The target is a Chloroflexota antitoxin, possibly a single domain of it: MNDSKQIQEPRMSYTTSVLDLDKPVILERDGQPVAVLMSIQEYERYQTLVEQYQKLSALDARRAADRVVFGDLVGCALSSGEPIWSPTPEPRWRIPYRLFDGTLLAVVEVDARTQAVLLTEDERMTLLEQVERSVTAQDASV

The starting design is an antibody Fv: VH: EVQLQQSGAELVKPGASVKLSCTASGFSITDYPMHWVKQRPEQGLEWIGRINAMYDVIRYDPKFQGKATITADTSSNSAYLQVSSLTSEDTAVYYCARAYRPPGAMDYWGQGTSVTVSS VL: DIQMTQTTSSLSASLGDRVTISCRASQDVHSFLNWYQQKPDGTVKLLIYYTSRLQSGVPSRFSGSGSGTDYSLTISNLEQEDVATYFCQQYRKLPYTFGGGTKLEIK

Structure prediction before any mutation:
Amino acid sequence: MNDSKQIQEPRMSYTTSVLDLDKPVILERDGQPVAVLMSIQEYERYQTLVEQYQKLSALDARRAADRVVFGDLVGCALSSGEPIWSPTPEPRWRIPYRLFDGTLLAVVEVDARTQAVLLTEDERMTLLEQVERSVTAQDASV
Amino acid sequence: EVQLQQSGAELVKPGASVKLSCTASGFSITDYPMHWVKQRPEQGLEWIGRINAMYDVIRYDPKFQGKATITADTSSNSAYLQVSSLTSEDTAVYYCARAYRPPGAMDYWGQGTSVTVSS
Amino acid sequence: DIQMTQTTSSLSASLGDRVTISCRASQDVHSFLNWYQQKPDGTVKLLIYYTSRLQSGVPSRFSGSGSGTDYSLTISNLEQEDVATYFCQQYRKLPYTFGGGTKLEIK
């Protein structure tokens, strides 16, 4: 969380040539890596790559979950929402599925490494029952 | 009007393959999963499989795995069933049907296609 | 696989009668059960879905009930056009399976 605290800059300006880092430098303590020094440009490149990777991984996870939920279980009664990153205890994407009125009906998890959709048989059964009740109630009101 | 128009009757020899068509009108097959159902003479209905053409998700009864191949062509709004290595056990009427919302109820059926495998 | 059993394969009744067709599943299908009508000409249509919900355009003399493994279709005030074979079908678990059918005839 960035805060409103201002940082004075006078000491960085006179050491620019010493801090010209062409590649990352690993700092160690007792033979253990503890930090890395890199240029701000290198850091920004890594941040861009991480953001692109996460966008692709999230997209793939949503597609995998949609394929299971819409293609295999319930058809087009729901909409999927933006994937939510959940790093612990295992890295997973959480895909919310909502009725068209916005009501959250289910959250489907996808393993972030394998893209495997994590549904147990009980969870599949519960989702099917919830959709049957919800969609049929909507059809009856029409 | 929702309609499913199936291809005409087939008389085929054992060992051959046959490809049956089911053309939808009044709806898009990308919006409704398409099913295939077999009915042998004087016997009940037997579910073969379904295709969700929007997501390219296909499921078969294990008894038909390798025997039946379900495909779809969204540009012609048609589903297809291919039955290979035909035997007398494949003599039947084959129906296509669309899935109702919620999925699993087949609310509109084609007229059926008769396949006769004669030795 | 879930086996669906309709023990009555043929049923004969009079016009105006109330008839009930039974269907039993080999395991709980959680009300994921449909009823279909197949006319003598081969025409198939959906009557009831999710145990008791009437499909649009189906006369109200048709009704469905049941839970767990035991389900039934009831036709009240039987009419000549109801001559058909009736199939139950579960959609709780793949592969979807049908009952063997109950052929209804008018005396």

Heavy-chain residues carry the prefix H:, light-chain residues L:, and target residues none, with numbering sequential along each chain. All structures here are predicted, and every binding outcome is computed from them, not measured.

The Fv sits on two helical stretches of the target. Around D66 to D72, CDR-H2 lays H:N52, H:Y55 and H:V57 against the helix and puts H:R50 and H:R59 on D72. The light chain faces the acidic stretch from E121 to E132, with L:R92 paired to E121, L:F32 against L128, E129 and E132, and L:Y91 hydrogen-bonded to E132. CDR-H3 touches both regions. This is the first working design.

## Trial 1: H:V57R + H:R59Y + H:Y100H

H:V57 packs against R67, G71 and D72, H:R59 forms a salt bridge with D72, and H:Y100 only grazes D139. Predicted affinity after these swaps: sharply reduced.

The variant has no reliable pose, so its contacts cannot be read. Removing a charge partner of D72 and placing an arginine beside R67 could both hurt, but the effects cannot be separated.

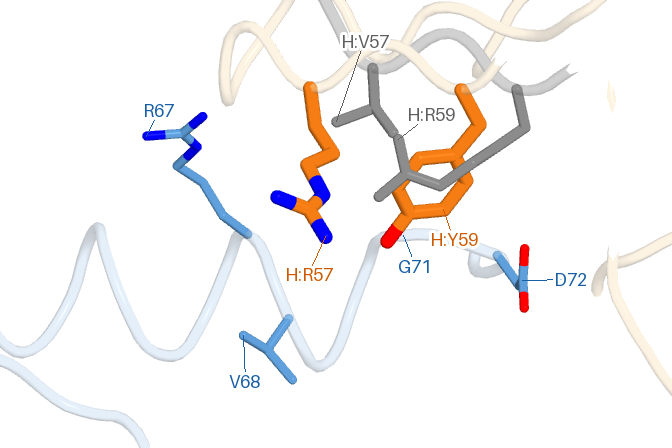
H:V57R and H:R59Y near R67, V68, G71 and D72, with old side chains in gray, new ones in orange and target residues in blue. Throughout, dashed lines are the polar contacts of just the one model drawn; the text goes by what most predictions agree on, which may be fewer bonds.

## Trial 2: H:Y55F + H:V57N

H:Y55 lies across D66, R67, F70 and G71, next to the patch H:V57 covers. The variant's predicted engagement with the target fades.

The model cannot place it with confidence. Phenylalanine drops the tyrosine hydroxyl, and asparagine puts a polar amide where valine packs; either might loosen the fit on this helix.

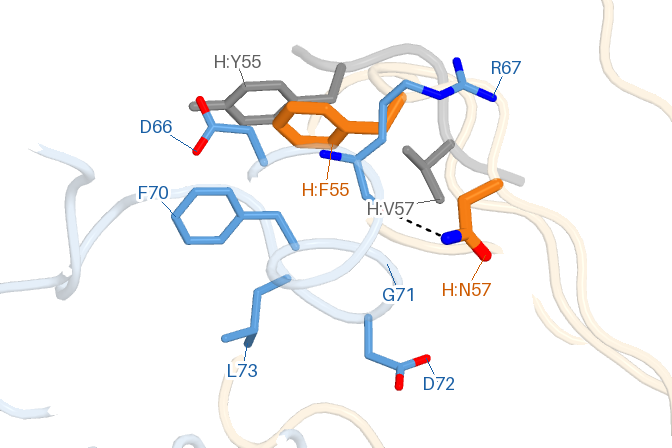
H:Y55F and H:V57N beside D66, R67, F70, G71 and D72.

## Trial 3: H:R50Q + H:Y55D

H:R50 holds D72 twice, by a salt bridge and a hydrogen bond to its backbone, while H:Y55 covers the neighbouring helix face. Put simply, this pair is predicted to make the binder stick far less tightly.

No dependable pose emerges. Glutamine cannot supply the positive charge, and aspartate replaces a broad ring with a small acid near D66, so both are plausible causes.

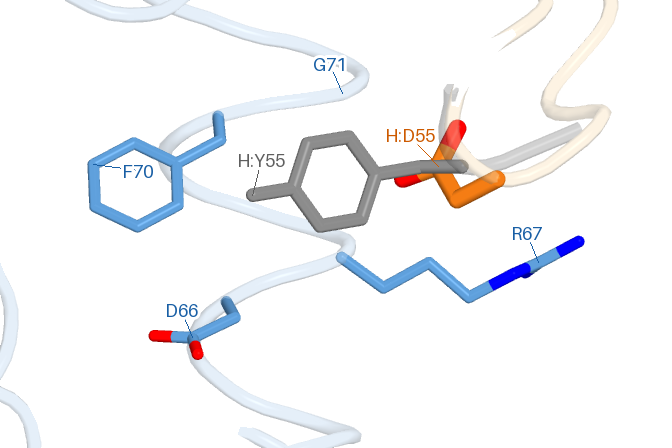
H:Y55D, with the variant laid onto the earlier design's pose, near D66, R67, F70 and G71.

## Trial 4: H:R50I

This time H:R50, with its two links to D72, changes alone. Predicted call: reduces binding.

The pose is again uncertain, but the loss belongs to this one position. Isoleucine offers neither a charge nor a side-chain hydrogen bond, which probably leaves D72 short of a partner.

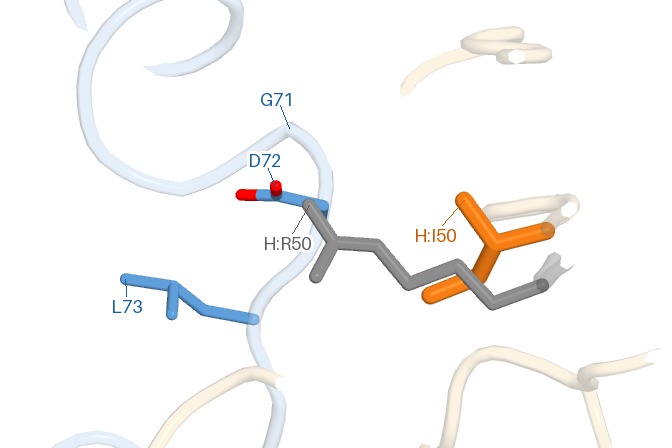
H:R50I near G71, D72 and L73.

## Trial 5: H:R59V + H:R101S

H:R59 is the other salt-bridge partner of D72, and H:R101 in CDR-H3 brushes C76, V135 and D139. Predicted affinity after the two swaps: greatly reduced.

There is no trustworthy pose to inspect. Two positive charges disappear opposite an acidic surface. The D72 bridge is the more obvious loss, though H:R101S may contribute.

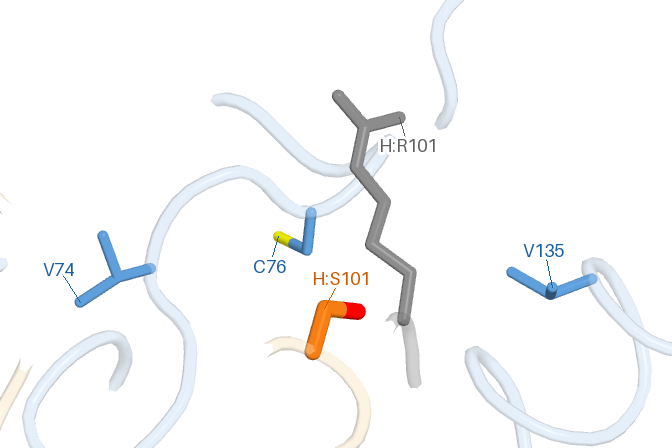
H:R101S near V74, C76 and V135.

## Trial 6: L:H30R

L:H30 in CDR-L1 rests on M125 and hydrogen-bonds to E129. Engagement with the target likely remains about steady in the prediction.

The arginine makes only glancing contact with D122, M125, T126 and E129, and L:Y91 stops packing against E132. A positive charge ought to suit this patch, but here it forms no salt bridge, which may be why nothing is gained. The starting design stays.

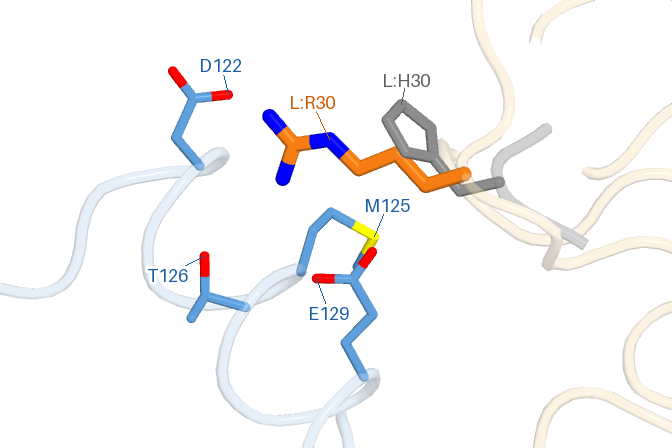
L:H30R among D122, M125, T126 and E129.

## Trial 7: L:F32Y + L:Y91L

L:F32 packs against L128, E129 and E132, and L:Y91 both touches and hydrogen-bonds to E132. The binder is expected to hold the target much less tightly with these swaps.

Its placement is unreliable. Leucine cannot make the bond to E132, and the added hydroxyl at L:32 may crowd the helix; this trial does not distinguish the two.

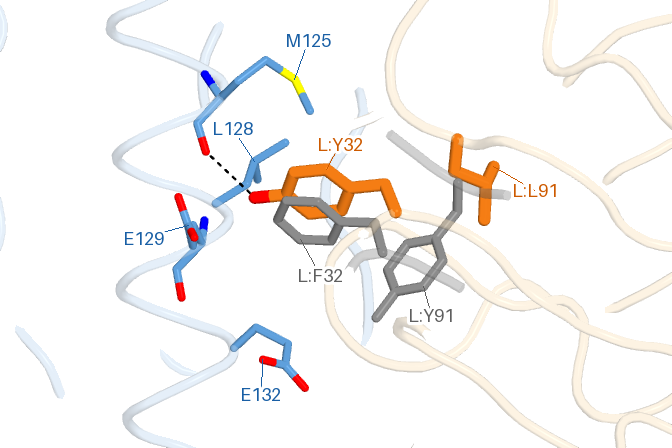
L:F32Y and L:Y91L facing M125, L128, E129 and E132.

## Trial 8: H:P33F

H:P33 in CDR-H1 has no consistent contact with the target. The predicted call on phenylalanine here: enhances binding.

The ring reaches G71, D72 and G75, where the helix runs into a loop. Glycines leave the backbone exposed, so a large flat side chain probably fills space that proline leaves empty. H:R101 also settles against V135, while L:H30 loses its hydrogen bond to E129. This variant becomes the working design.

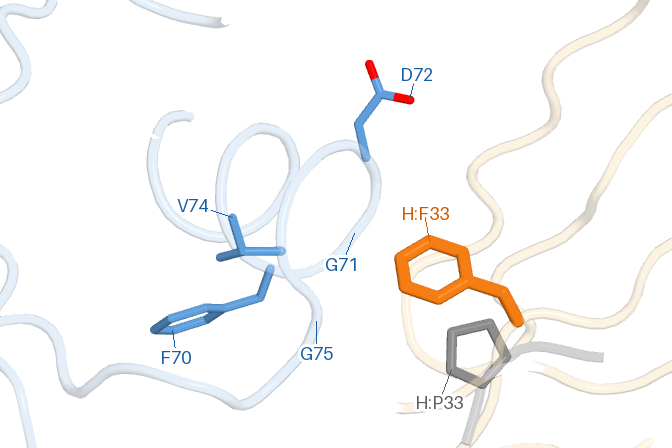
H:P33F beside F70, G71, D72, V74 and G75.

## Trial 9: H:R59Y + L:H30N

In the working design, H:R59 bridges to D72 while sitting near the like charge of R124, and L:H30 just grazes E129. Predicted affinity after this pair: much reduced.

H:Y59 keeps no steady contact, and L:N30 grazes E129 as histidine does. L:F32 gains contact with M125 and L:Y91 a hydrogen bond to E132, without making up the loss. The missing D72 bridge is the likeliest cause, apparently outweighing any relief from R124. That fits trials 1 and 5, although H:R59 never changes alone.

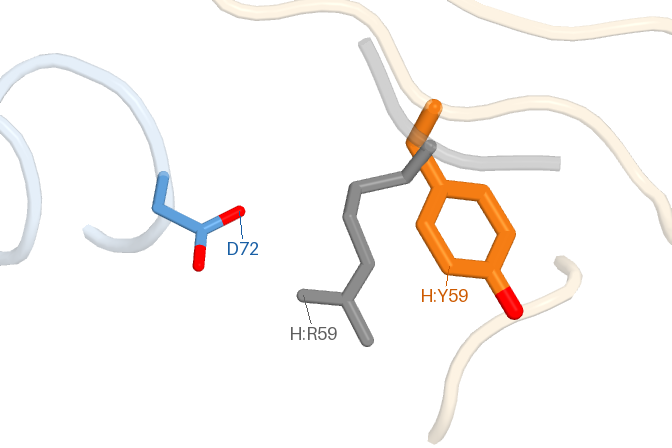
H:R59Y next to D72.

## Trial 10: H:Y55F + H:V57T + L:F32H

H:Y55 covers R67, F70 and G71, H:V57 covers R67, G71 and D72, and L:F32 lies on L128 and E129. Modelled engagement with the target fades steeply.

No convincing pose is found. Threonine and histidine roughly keep the old shapes but add polarity at two packing sites, and H:55 again loses its hydroxyl. Disturbing both helices at once may explain the size of the drop.

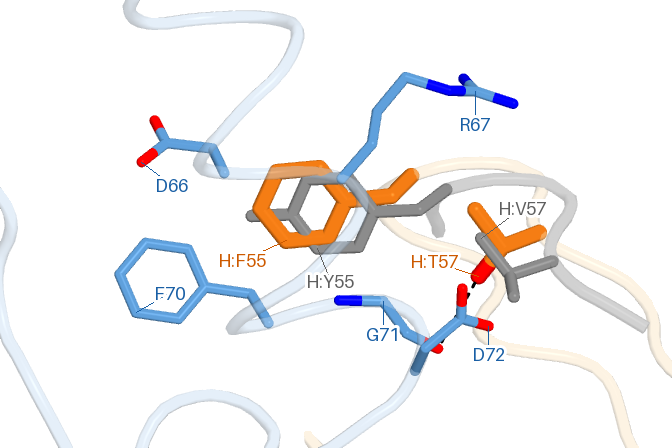
H:Y55F and H:V57T against D66, R67, F70, G71 and D72.

## Trial 11: L:F32N

The ring of L:F32, resting on L128 and E129, is the only thing replaced. In short, asparagine is predicted to loosen the binder's grip.

L:N32 makes no lasting contact. A short amide presumably cannot cover L128 and the aliphatic stem of E129 as phenylalanine does. Variants with tyrosine or histidine here also fall behind, though alongside other swaps.

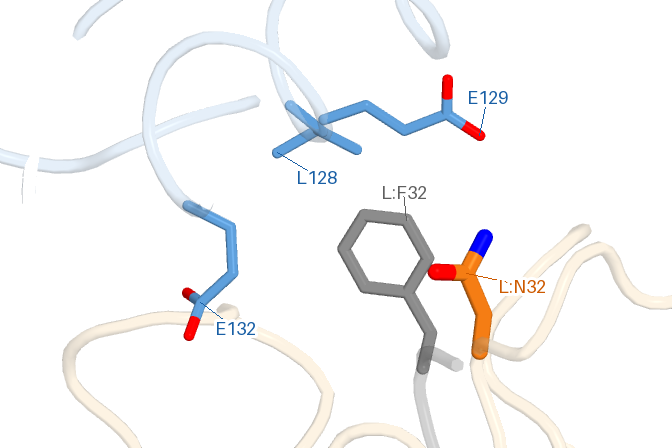
L:F32N opposite L128, E129 and E132.

## Trial 12: H:R50H

H:R50 still binds both the side chain and the backbone of D72. Predicted call for histidine: weakens binding.

H:H50 has no steady contact with the target. H:F33 shifts from G75 toward L73 and V74, and H:V57 comes off D72. Histidine is shorter and mostly neutral, so, taken with the isoleucine result, the position seems to need arginine's reach and charge.

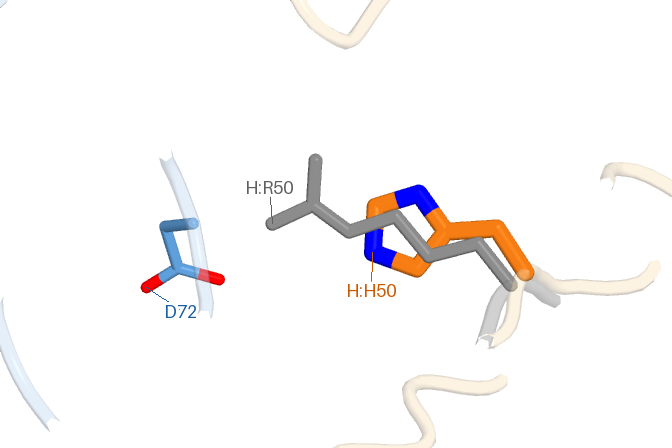
H:R50H near D72.

## Trial 13: H:D31I + H:P102T + L:H30R

H:D31 has no regular target contact, H:P102 packs against E132, and L:H30 lightly touches E129. Predicted affinity after the three swaps: improved.

H:I31 packs against C76. H:T102 keeps the E132 contact, adds L128 and hydrogen-bonds to E132, which proline's side chain cannot do. L:R30 now forms a salt bridge with E129, and L:Y91 picks up its bond to E132. Each swap suits its surroundings, but none can be credited alone, and L:H30R by itself makes little difference in trial 6. All three enter the working design.

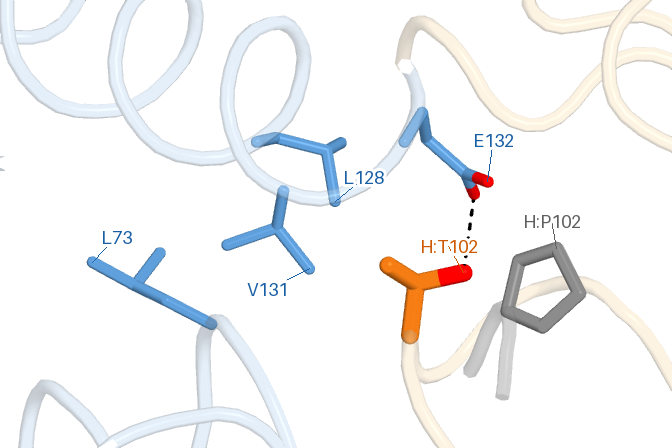
H:P102T among L73, L128, V131 and E132.

## Trial 14: H:P103V + L:R53Y

H:P103 packs against L73, and L:R53 in CDR-L2 only skims E132. Engagement with the target likely intensifies, according to the model.

H:V103 packs against D72 and L73 and forms a backbone-to-backbone hydrogen bond with L73, while L:Y53 merely brushes E132 and R133. Valine has the backbone NH that proline lacks, a plausible source of the gain, though it is not tested alone.

Elsewhere, L:R30 adds a salt bridge to D122, L:Y50 packs against E129, and H:F33 trades G75 for L73. H:R50 loses its bond to the D72 backbone, and H:R59 is no longer close to R124. Both swaps are kept.

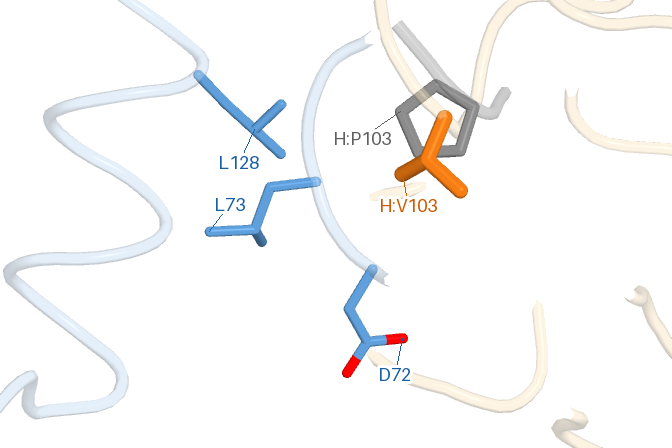
H:P103V beside D72, L73 and L128.

## Trial 15: L:Y91G

L:Y91 in CDR-L3 hydrogen-bonds to E132. Put simply, glycine here is predicted to make the binder stick far less tightly.

L:G91 loses steady contact with the target. The hydrogen bond from L:Y50 to E129 and the salt bridge from L:R92 to E121 also go, although H:R50 regains its backbone bond to D72. The spread of the damage suggests that the tyrosine both binds E132 and supports the surrounding light-chain contacts. The working design is unchanged.

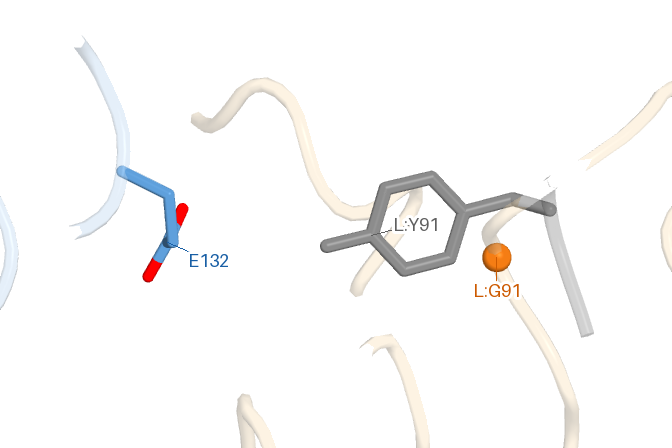
L:Y91G opposite E132.

## The best design and what the target wants

The best design comes from trial 14 and carries H:D31I + H:P33F + H:P102T + H:P103V + L:H30R + L:R53Y. Its modelled interface is confident, and its predicted binding is far better than that of the start.

Final sequence: VH: EVQLQQSGAELVKPGASVKLSCTASGFSITIYFMHWVKQRPEQGLEWIGRINAMYDVIRYDPKFQGKATITADTSSNSAYLQVSSLTSEDTAVYYCARAYRTVGAMDYWGQGTSVTVSS VL: DIQMTQTTSSLSASLGDRVTISCRASQDVRSFLNWYQQKPDGTVKLLIYYTSYLQSGVPSRFSGSGSGTDYSLTISNLEQEDVATYFCQQYRKLPYTFGGGTKLEIK

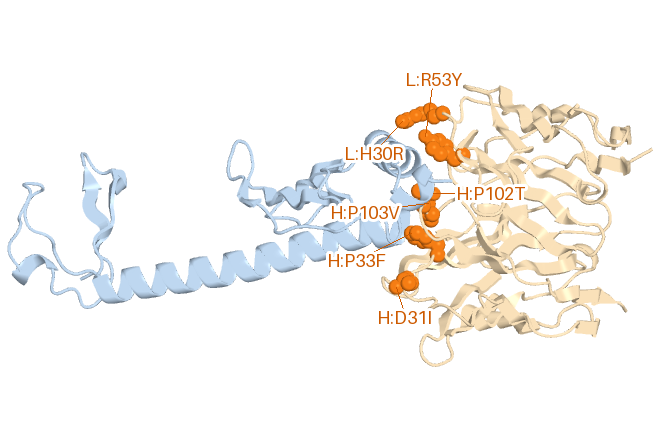
The whole final complex, with the target in pale blue, the binder in pale orange and the side chains that differ from the start as orange spheres.

Around D72, the predictions favor long, positive side chains: arginine at H:50 and, on less direct evidence, at H:59. The glycine-bearing surface beside it suits close packing, with phenylalanine at H:33 the one gain traced to a single swap. H:Y55 and H:V57 are best left in place, though they are only tested in combinations. The favored design also puts isoleucine at H:31 against C76 and valine at H:103, whose backbone bonds to L73.

On the acidic helix, the predictions favor hydroxyl donors to E132 at L:Y91 and H:T102, a nonpolar ring at L:F32 over L128, and arginines at L:30 and L:92 for D122, E129 and E121. The support is firmest for L:Y91 and L:F32. What they disfavor is removing the charge partners of D72, shrinking those two aromatic residues, or putting small polar groups where the binder packs against the helices.